Fitting a nanobody to a DNA repair protein, substitution by substitution

The target, a DNA repair protein from Pontixanthobacter (possibly one domain of it): MTFLTYLRERLCRGAKEHLLVIFCDRQGRYLEDAEMGWGTSHSIHLNIAQLFRRALSIDAASMVLAHNHPSGSCHPSEDDIEATRKLVSAGSLLGFEIKDHIIVTQKMAYSMRAGGQL

The starting binder, a 124-residue nanobody: QVQLVESGGGLVQAGDSLTLSCAASGRTSSIKAMGWFRQHPGKEREFVASIVWSYGFTYYADSVKGRFTISRDDVKNMVYLQMNSLKPEDTAVYYCAAEYAPGPAYDLDDLDYWGQGTQVTVSS

This is the structural model for those sequences.
């Protein structure tokens, strides 16, 4: 489908993991997207601050995260889940919703919300 | 497993507005997203707009941003495409599409469902 195919086109480029963040308004309408780093667990804290600075500057109310797995497995790692839950907790304190975190590969996508990790 | 039925197409003049509807029936609880595509005469289908079912995220092709709005009615399992400021270039068969996945994983190349299409013709 177009949304998930769009994510594949944006993220499944070469051998590296990329993070795309899609910012939405209070009605769920697309505002903008940004590619950001998806690093080790300790680098996610720096990315959290940058995510919320960007969200506030454009008056976003929610975001959807997506990243790729070059391995071809769309299942989230324990680090993916932990980093996502920290972001959800921070968003909750700020009144900001993390709607989903989606993992894409060339063939498959996985929704952490549908899978119960959120 | 899912059926999609479009309605609301027709002949209009440039500058007019038109609302397309898509009714989903069957096993609709496994629909993850719905959207609209269009096919100009002699061309391949192109993306118009989509809405992600579970969290309401919307996305639009550049050619329709600001003129078209996708929306949904969760109770009726309906998706709408409000088309404003129509141009002759918008003339096409419009197809409703749904991404269907029974679990949290989605096959990006499978499980797409399509309606039969509704004609929109915009005269100058």

The site has two main parts. The binder's CDR2 loop covers a hydrophobic patch formed by the target's Phe3, Ile22, Cys24 and Tyr30. Its CDR3 runs along the target's Lys107 to Ser111, mostly a strand, and also meets Leu4 and Arg8 on the N-terminal helix.

All structures and changes in binding here come from computation, with nothing measured. Numbering runs sequentially along each chain and follows no antibody scheme. Each design is made from and compared with the baseline, the best design so far.

1. Problem: Consider F57L. In CDR2, the binder's Phe57 rests on the target's Phe3, Ile22, Cys24 and Tyr30. Does leucine raise, lower or preserve binding? Solution: It raises predicted binding. Leu57 keeps the contacts with Phe3 and Tyr30. Touching fewer residues does not obviously explain a gain, but a smaller, flexible hydrophobic side chain may settle into the patch more easily. F57L joins the baseline.

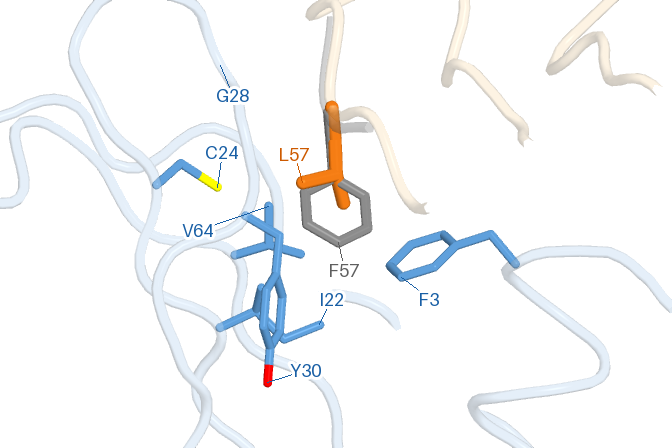
F57L beside the target's Phe3, Ile22, Cys24 and Tyr30, with the old side chain gray, the new one orange and target residues blue. Each close-up shows one of several predicted models, with close polar atoms joined by dashes; the text follows the consensus of the predictions, so the two can differ.

2. Problem: The binder's Thr58, in CDR2, makes a backbone hydrogen bond with the target's Gly28, while Glu99, in CDR3, hydrogen-bonds to the target's Thr2. Is T58H/E99N deleterious to binding? Solution: Yes, it is predicted to be. His58 lies against the target's Arg29, and the shorter Asn99 only grazes Thr2. Both hydrogen bonds disappear, and either loss could outweigh a new salt bridge from binder Asp107 to target Lys107. The baseline stands.

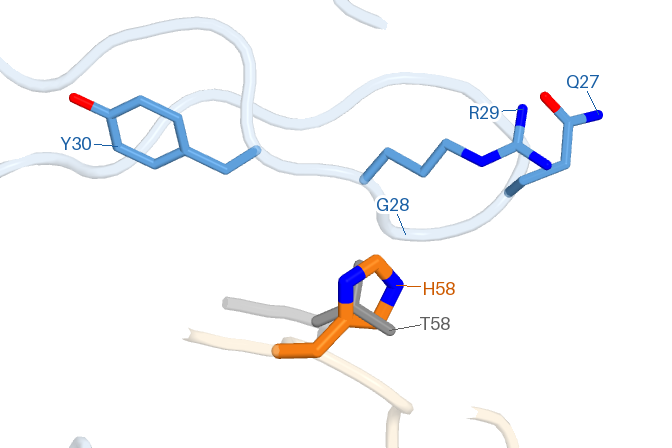
T58H beside the target's loop from Gln27 to Tyr30.

3. Problem: In CDR3, the binder's Tyr106 touches the target's Leu4 and Ala109, bonding to the latter backbone to backbone, and Asp107 touches the target's Met108. Should we expect Y106I/D107P to leave binding intact or change it? Solution: Expect a change for the better. Ile106 keeps Leu4 and the backbone bond, Pro107 stays on Met108, and binder Tyr59 gains the target's Thr2 and Phe3. Isoleucine favors extended backbones and proline restricts motion, so the pair may hold CDR3 in shape against the strand. Both are carried forward.

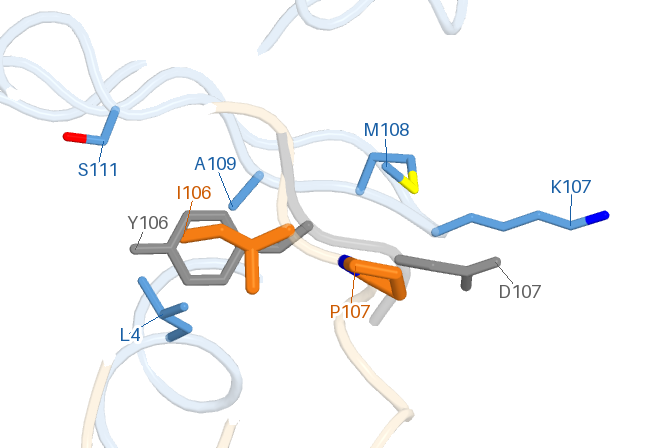
Y106I/D107P with the target's Leu4, Met108 and Ala109.

4. Problem: The binder's Pro104 sits against the target's Tyr110, Ala114 and Gly115, and Leu108 against Leu4, Arg8, Lys107 and Met108. These CDR3 residues also form backbone bonds with Ser111 and Lys107, respectively. With P104R/L108S, is binding tightened or loosened? Solution: Greatly loosened, by the look of the prediction. No reliable complex emerges, so there are no new contacts to read. Trading two nonpolar residues for polar ones probably undermines the grip of CDR3, though their shares cannot be separated. Neither is kept.

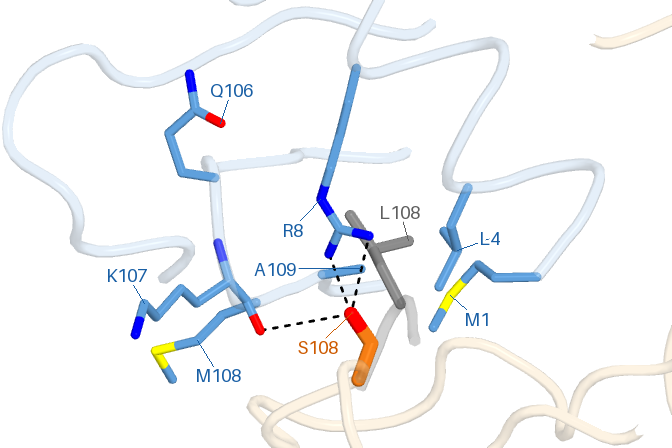
L108S near the target's Leu4, Arg8, Lys107 and Met108.

5. Problem: The binder's Leu57 contacts the target's Phe3 and Cys24 in the current baseline. Suppose we are deciding whether to order L57T: does it bind better or worse? Solution: Far worse, according to the model, which cannot place the binder with confidence. Threonine is shorter, branches next to the backbone and brings a hydroxyl to a greasy surface. As this is the only substitution, the position evidently matters, probably for its hydrophobic reach. Leu57 stays.

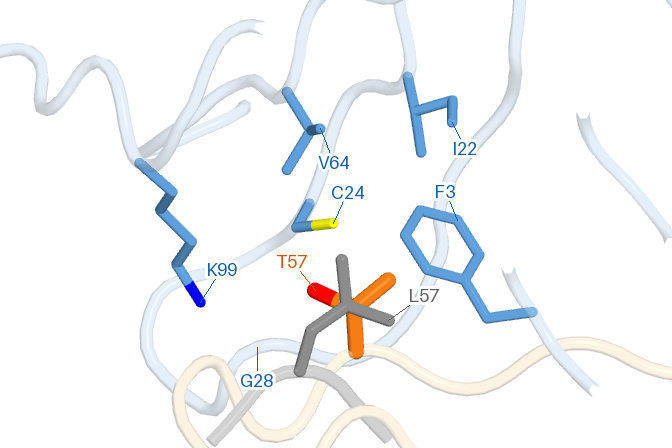
L57T among the target's Phe3, Ile22, Cys24 and Val64.

6. Problem: The binder's Tyr59, in CDR2, touches the target's Thr2, Phe3, Tyr6 and Tyr30. Its Ile106 touches Leu4 and bonds to the backbone of Ala109. Up, down or flat: what does Y59F/I106L do to binding? Solution: Sharply down in the prediction, with no dependable binding arrangement. Both substitutions look mild, one removing a hydroxyl and the other moving a branch point. The baseline's contacts do not reveal which is responsible, and both are dropped.

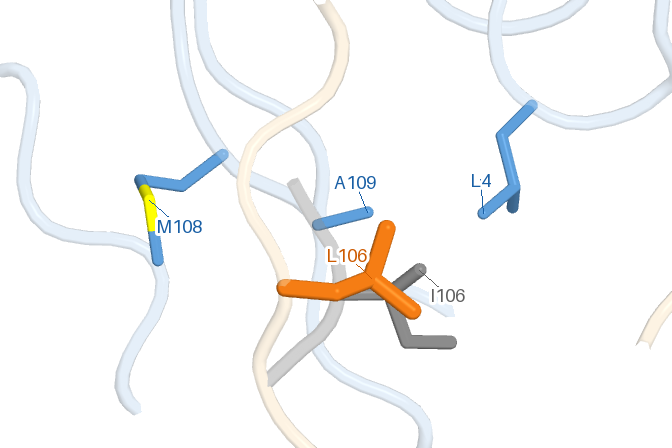
I106L next to the target's Leu4, Met108 and Ala109.

7. Problem: Consider L57I/P104S. The binder's Leu57 meets the target's Phe3 and Cys24, and Pro104 meets Tyr110, Ala114 and Gly115. Does the pair raise, lower or preserve binding? Solution: It lowers predicted binding by a wide margin. Ile57 leaves Phe3 and touches the target's Cys24, Val64 and Lys99. Ser104 retains the backbone bond to Ser111 but loses Gly115. A poorer fit for isoleucine, a floppier loop without proline, or both could account for this. The baseline is unchanged.

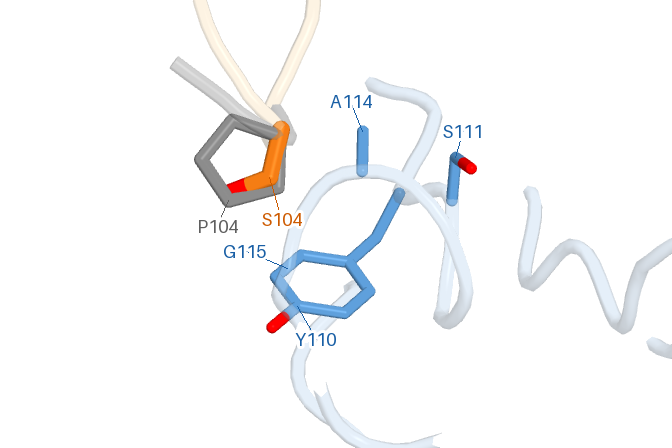
P104S beside the target's Tyr110, Ser111, Ala114 and Gly115.

8. Problem: The binder's Lys32, in CDR1, just brushes the target's Ala114, and Gly56, in CDR2, is equally marginal against Gly28. Is K32N/G56N deleterious to binding? Solution: No, it is computed to be advantageous. Asn56 hydrogen-bonds to the backbone of the target's Gln27, while Asn32 makes only faint contact with Phe3 and Leu4. Elsewhere, binder Val52 and Tyr55 gain Phe3 as Tyr59 loses it, and Glu99 bonds to Thr2. The bond from Asn56 is a plausible contributor, though it is not tested alone. Both substitutions enter the baseline.

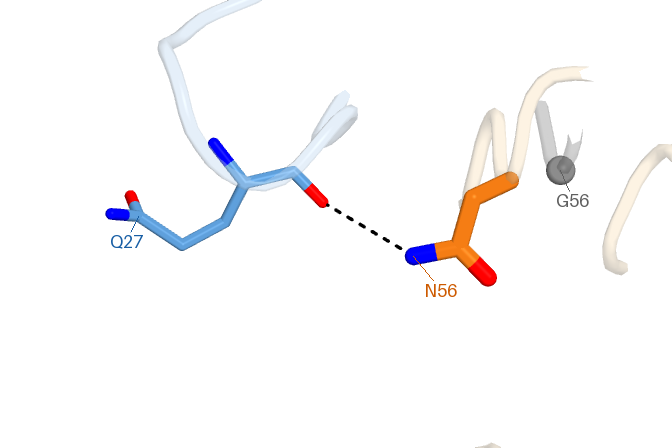
G56N with the target's Gln27.

9. Problem: In CDR2, the binder's Trp53 has no consistent contact with the target, and Ser54 only skims the target's Arg113. Should we expect W53F/S54D to leave binding intact or change it? Solution: The prediction is a change for the better. Phe53 still has no stable partner and Asp54 remains at the fringe of Arg113, so the contacts do not explain the gain. A negative charge near arginine might help at a distance, but no salt bridge appears. Both are carried forward.

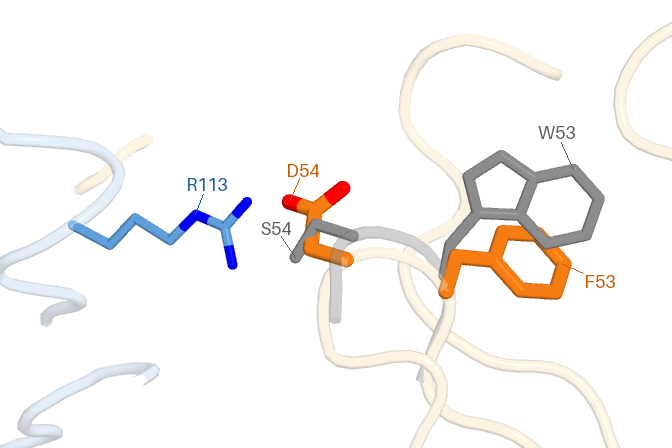
W53F/S54D near the target's Arg113.

10. Problem: The binder's Leu57 now lies on the target's Ile22, Cys24 and Tyr30, while Leu108 contacts Leu4, Arg8 and Lys107 through Ala109. With L57S/L108F, is binding tightened or loosened? Solution: Much loosened, it seems, and the model finds no convincing pose. Serine may be too small and polar for the patch, in line with the threonine result. Phenylalanine could also crowd the space between helix and strand, but this pair cannot establish that. Both leucines remain.

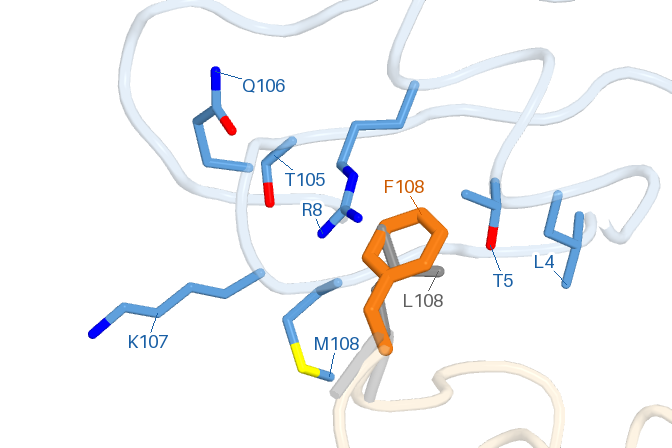
L108F among the target's Leu4, Arg8, Lys107 and Met108.

11. Problem: The binder's Glu99 hydrogen-bonds to the target's Thr2 and to the backbone of Phe3 and Leu4. Ala105, also in CDR3, lightly touches Cys74 and Met108 through Tyr110. If we ordered E99R/A105Q, would it bind better or worse? Solution: Worse, as modelled. Gln105 gains firmer contact with Cys74 and Tyr110, but Arg99 only leans on Leu4, and binder Val52 and Tyr55 lose Phe3. The first turn of a helix exposes backbone NH groups, which suit a carboxylate much better than arginine, so the lost bonds are a likely cause. Neither substitution is adopted.

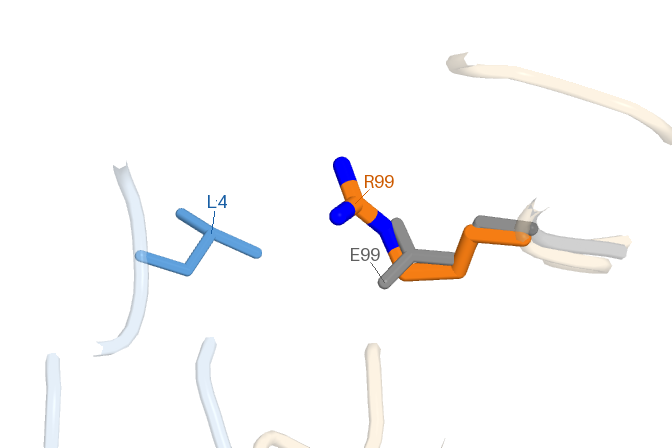
E99R by the target's Leu4, with the old binder laid onto the new pose.

12. Problem: In CDR3, the binder's Ala101 scarcely reaches the target's Leu4, and Pro104 rests on Tyr110, Ala114 and Gly115. Up, down or flat for A101F/P104F? Solution: Predicted binding goes far down. Phe101 presses on Leu4 and Phe104 keeps all of proline's partners, including the backbone bond to Ser111, so the contacts offer no explanation. Two bulky rings may strain the loop, or proline's rigidity may be missed. The baseline holds.

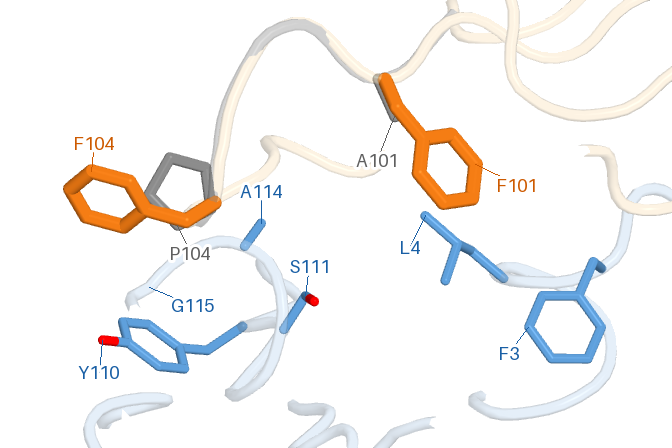
A101F/P104F with the target's Leu4, Tyr110, Ala114 and Gly115.

13. Problem: Consider L111F. The binder's Leu111, in CDR3, makes only glancing contact with the target's Thr2 and Thr5. Does phenylalanine raise, lower or preserve binding? Solution: It lowers computed binding substantially. Phe111 settles on Thr2, and binder framework residues Phe37 and Phe47 gain contacts with the target's N-terminus. Meanwhile binder Val52 loses Phe3, and Tyr55 loses Phe3 and Val64. The larger ring appears to shift the nanobody, buying peripheral contact at the expense of the hydrophobic patch. Leu111 is retained.

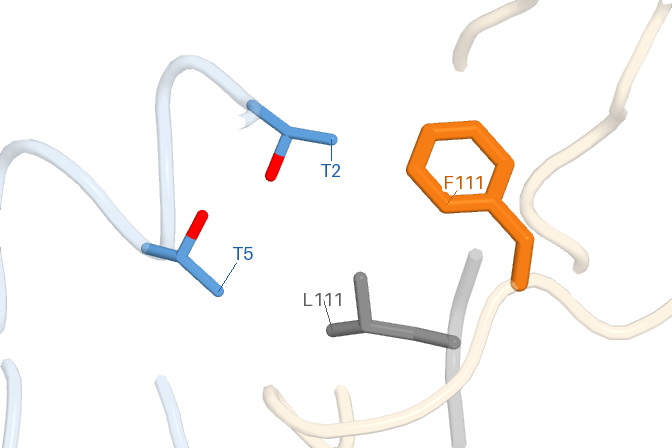
L111F beside the target's Thr2 and Thr5.

14. Problem: The binder's Tyr55, in CDR2, touches the target's Phe3, Val64 and Ile102 and hydrogen-bonds with Lys99 and Asp100. Leu108 bridges the target's Leu4 and Arg8 and its Lys107 to Ala109 stretch. Is Y55N/L108A deleterious to binding? Solution: Yes, severely so in the prediction, which yields no trustworthy complex. Each substitution shrinks a well-connected side chain, probably weakening both loops at once, though either might be enough. Both are discarded.

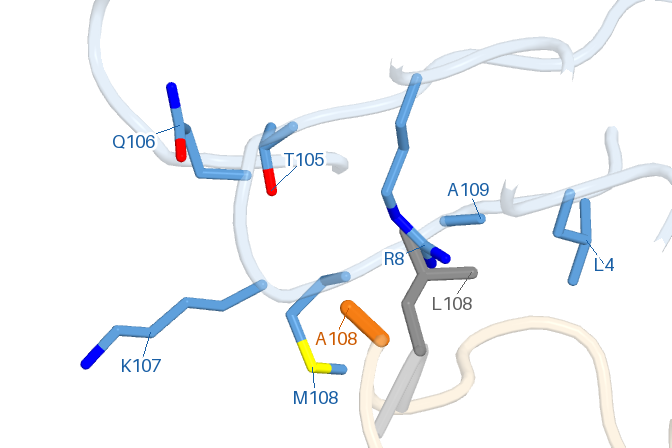
L108A near the target's Leu4, Arg8, Lys107 and Ala109.

15. Problem: The binder's Ala105 sits loosely by the target's Cys74 and Met108 through Tyr110, and Leu108 contacts Leu4, Arg8 and Lys107 through Ala109. Should we expect A105M/L108E to leave binding intact or change it? Solution: Expect a large change for the worse. Met105 reaches the target's Cys74, His75, Met108 and Tyr110. Glu108 stays by Arg8 and Lys107 without forming a salt bridge and gives up Leu4, Met108 and Ala109. Binder Glu99 also loses its bonds to Thr2 and Phe3. Despite the positive neighbors, position 108 probably needs nonpolar bulk, although methionine may share the blame. The baseline is kept.

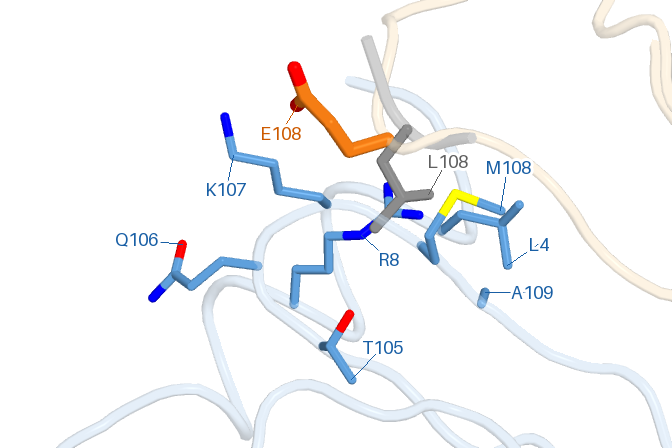
L108E among the target's Leu4, Arg8, Lys107 and Met108.

The best design overall is design 9, carrying K32N/W53F/S54D/G56N/F57L/Y106I/D107P. It is predicted to bind far better than the starting nanobody, with a confidently modelled interface.

Its sequence: QVQLVESGGGLVQAGDSLTLSCAASGRTSSINAMGWFRQHPGKEREFVASIVFDYNLTYYADSVKGRFTISRDDVKNMVYLQMNSLKPEDTAVYYCAAEYAPGPAIPLDDLDYWGQGTQVTVSS

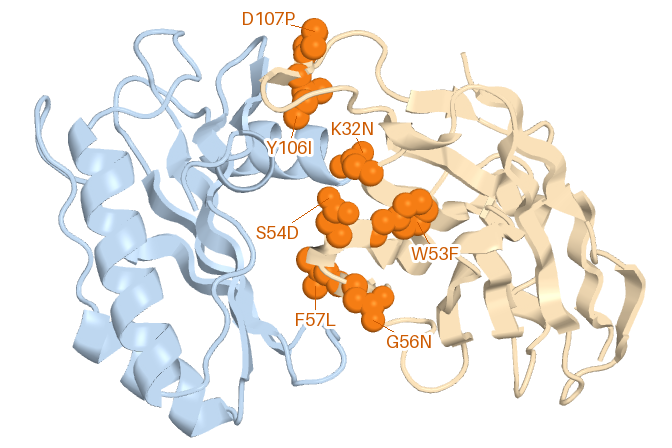
The final complex, with the target pale blue, the binder pale orange and side chains that differ from the start as orange spheres.

What does this target want from a binder? In CDR2, the predictions favor leucine at 57, over the target's Ile22, Cys24 and Tyr30, and retaining Tyr55, whose ring and polar groups span the target's Phe3, Val64, Lys99 and Asp100. The best design also keeps Thr58, backbone-bonded to the target's Gly28 and Tyr30, with Tyr59 beside it and Asn56 and Asp54 at the edge.

In CDR3, they favor an acidic Glu99 at the start of the target's first helix, along with Pro104, Ile106, Pro107 and Leu108. This largely nonpolar run covers the target's Leu4 and makes backbone bonds to its Ser111, Ala109 and Lys107.

The predictions argue most directly against threonine at binder position 57 and phenylalanine at 111, each tried alone. Every replacement of Glu99, Pro104 or Leu108 also fares worse, though always alongside a second substitution. Avoid adding bulk just to gain contacts, especially when it draws CDR2 away from the target's Phe3.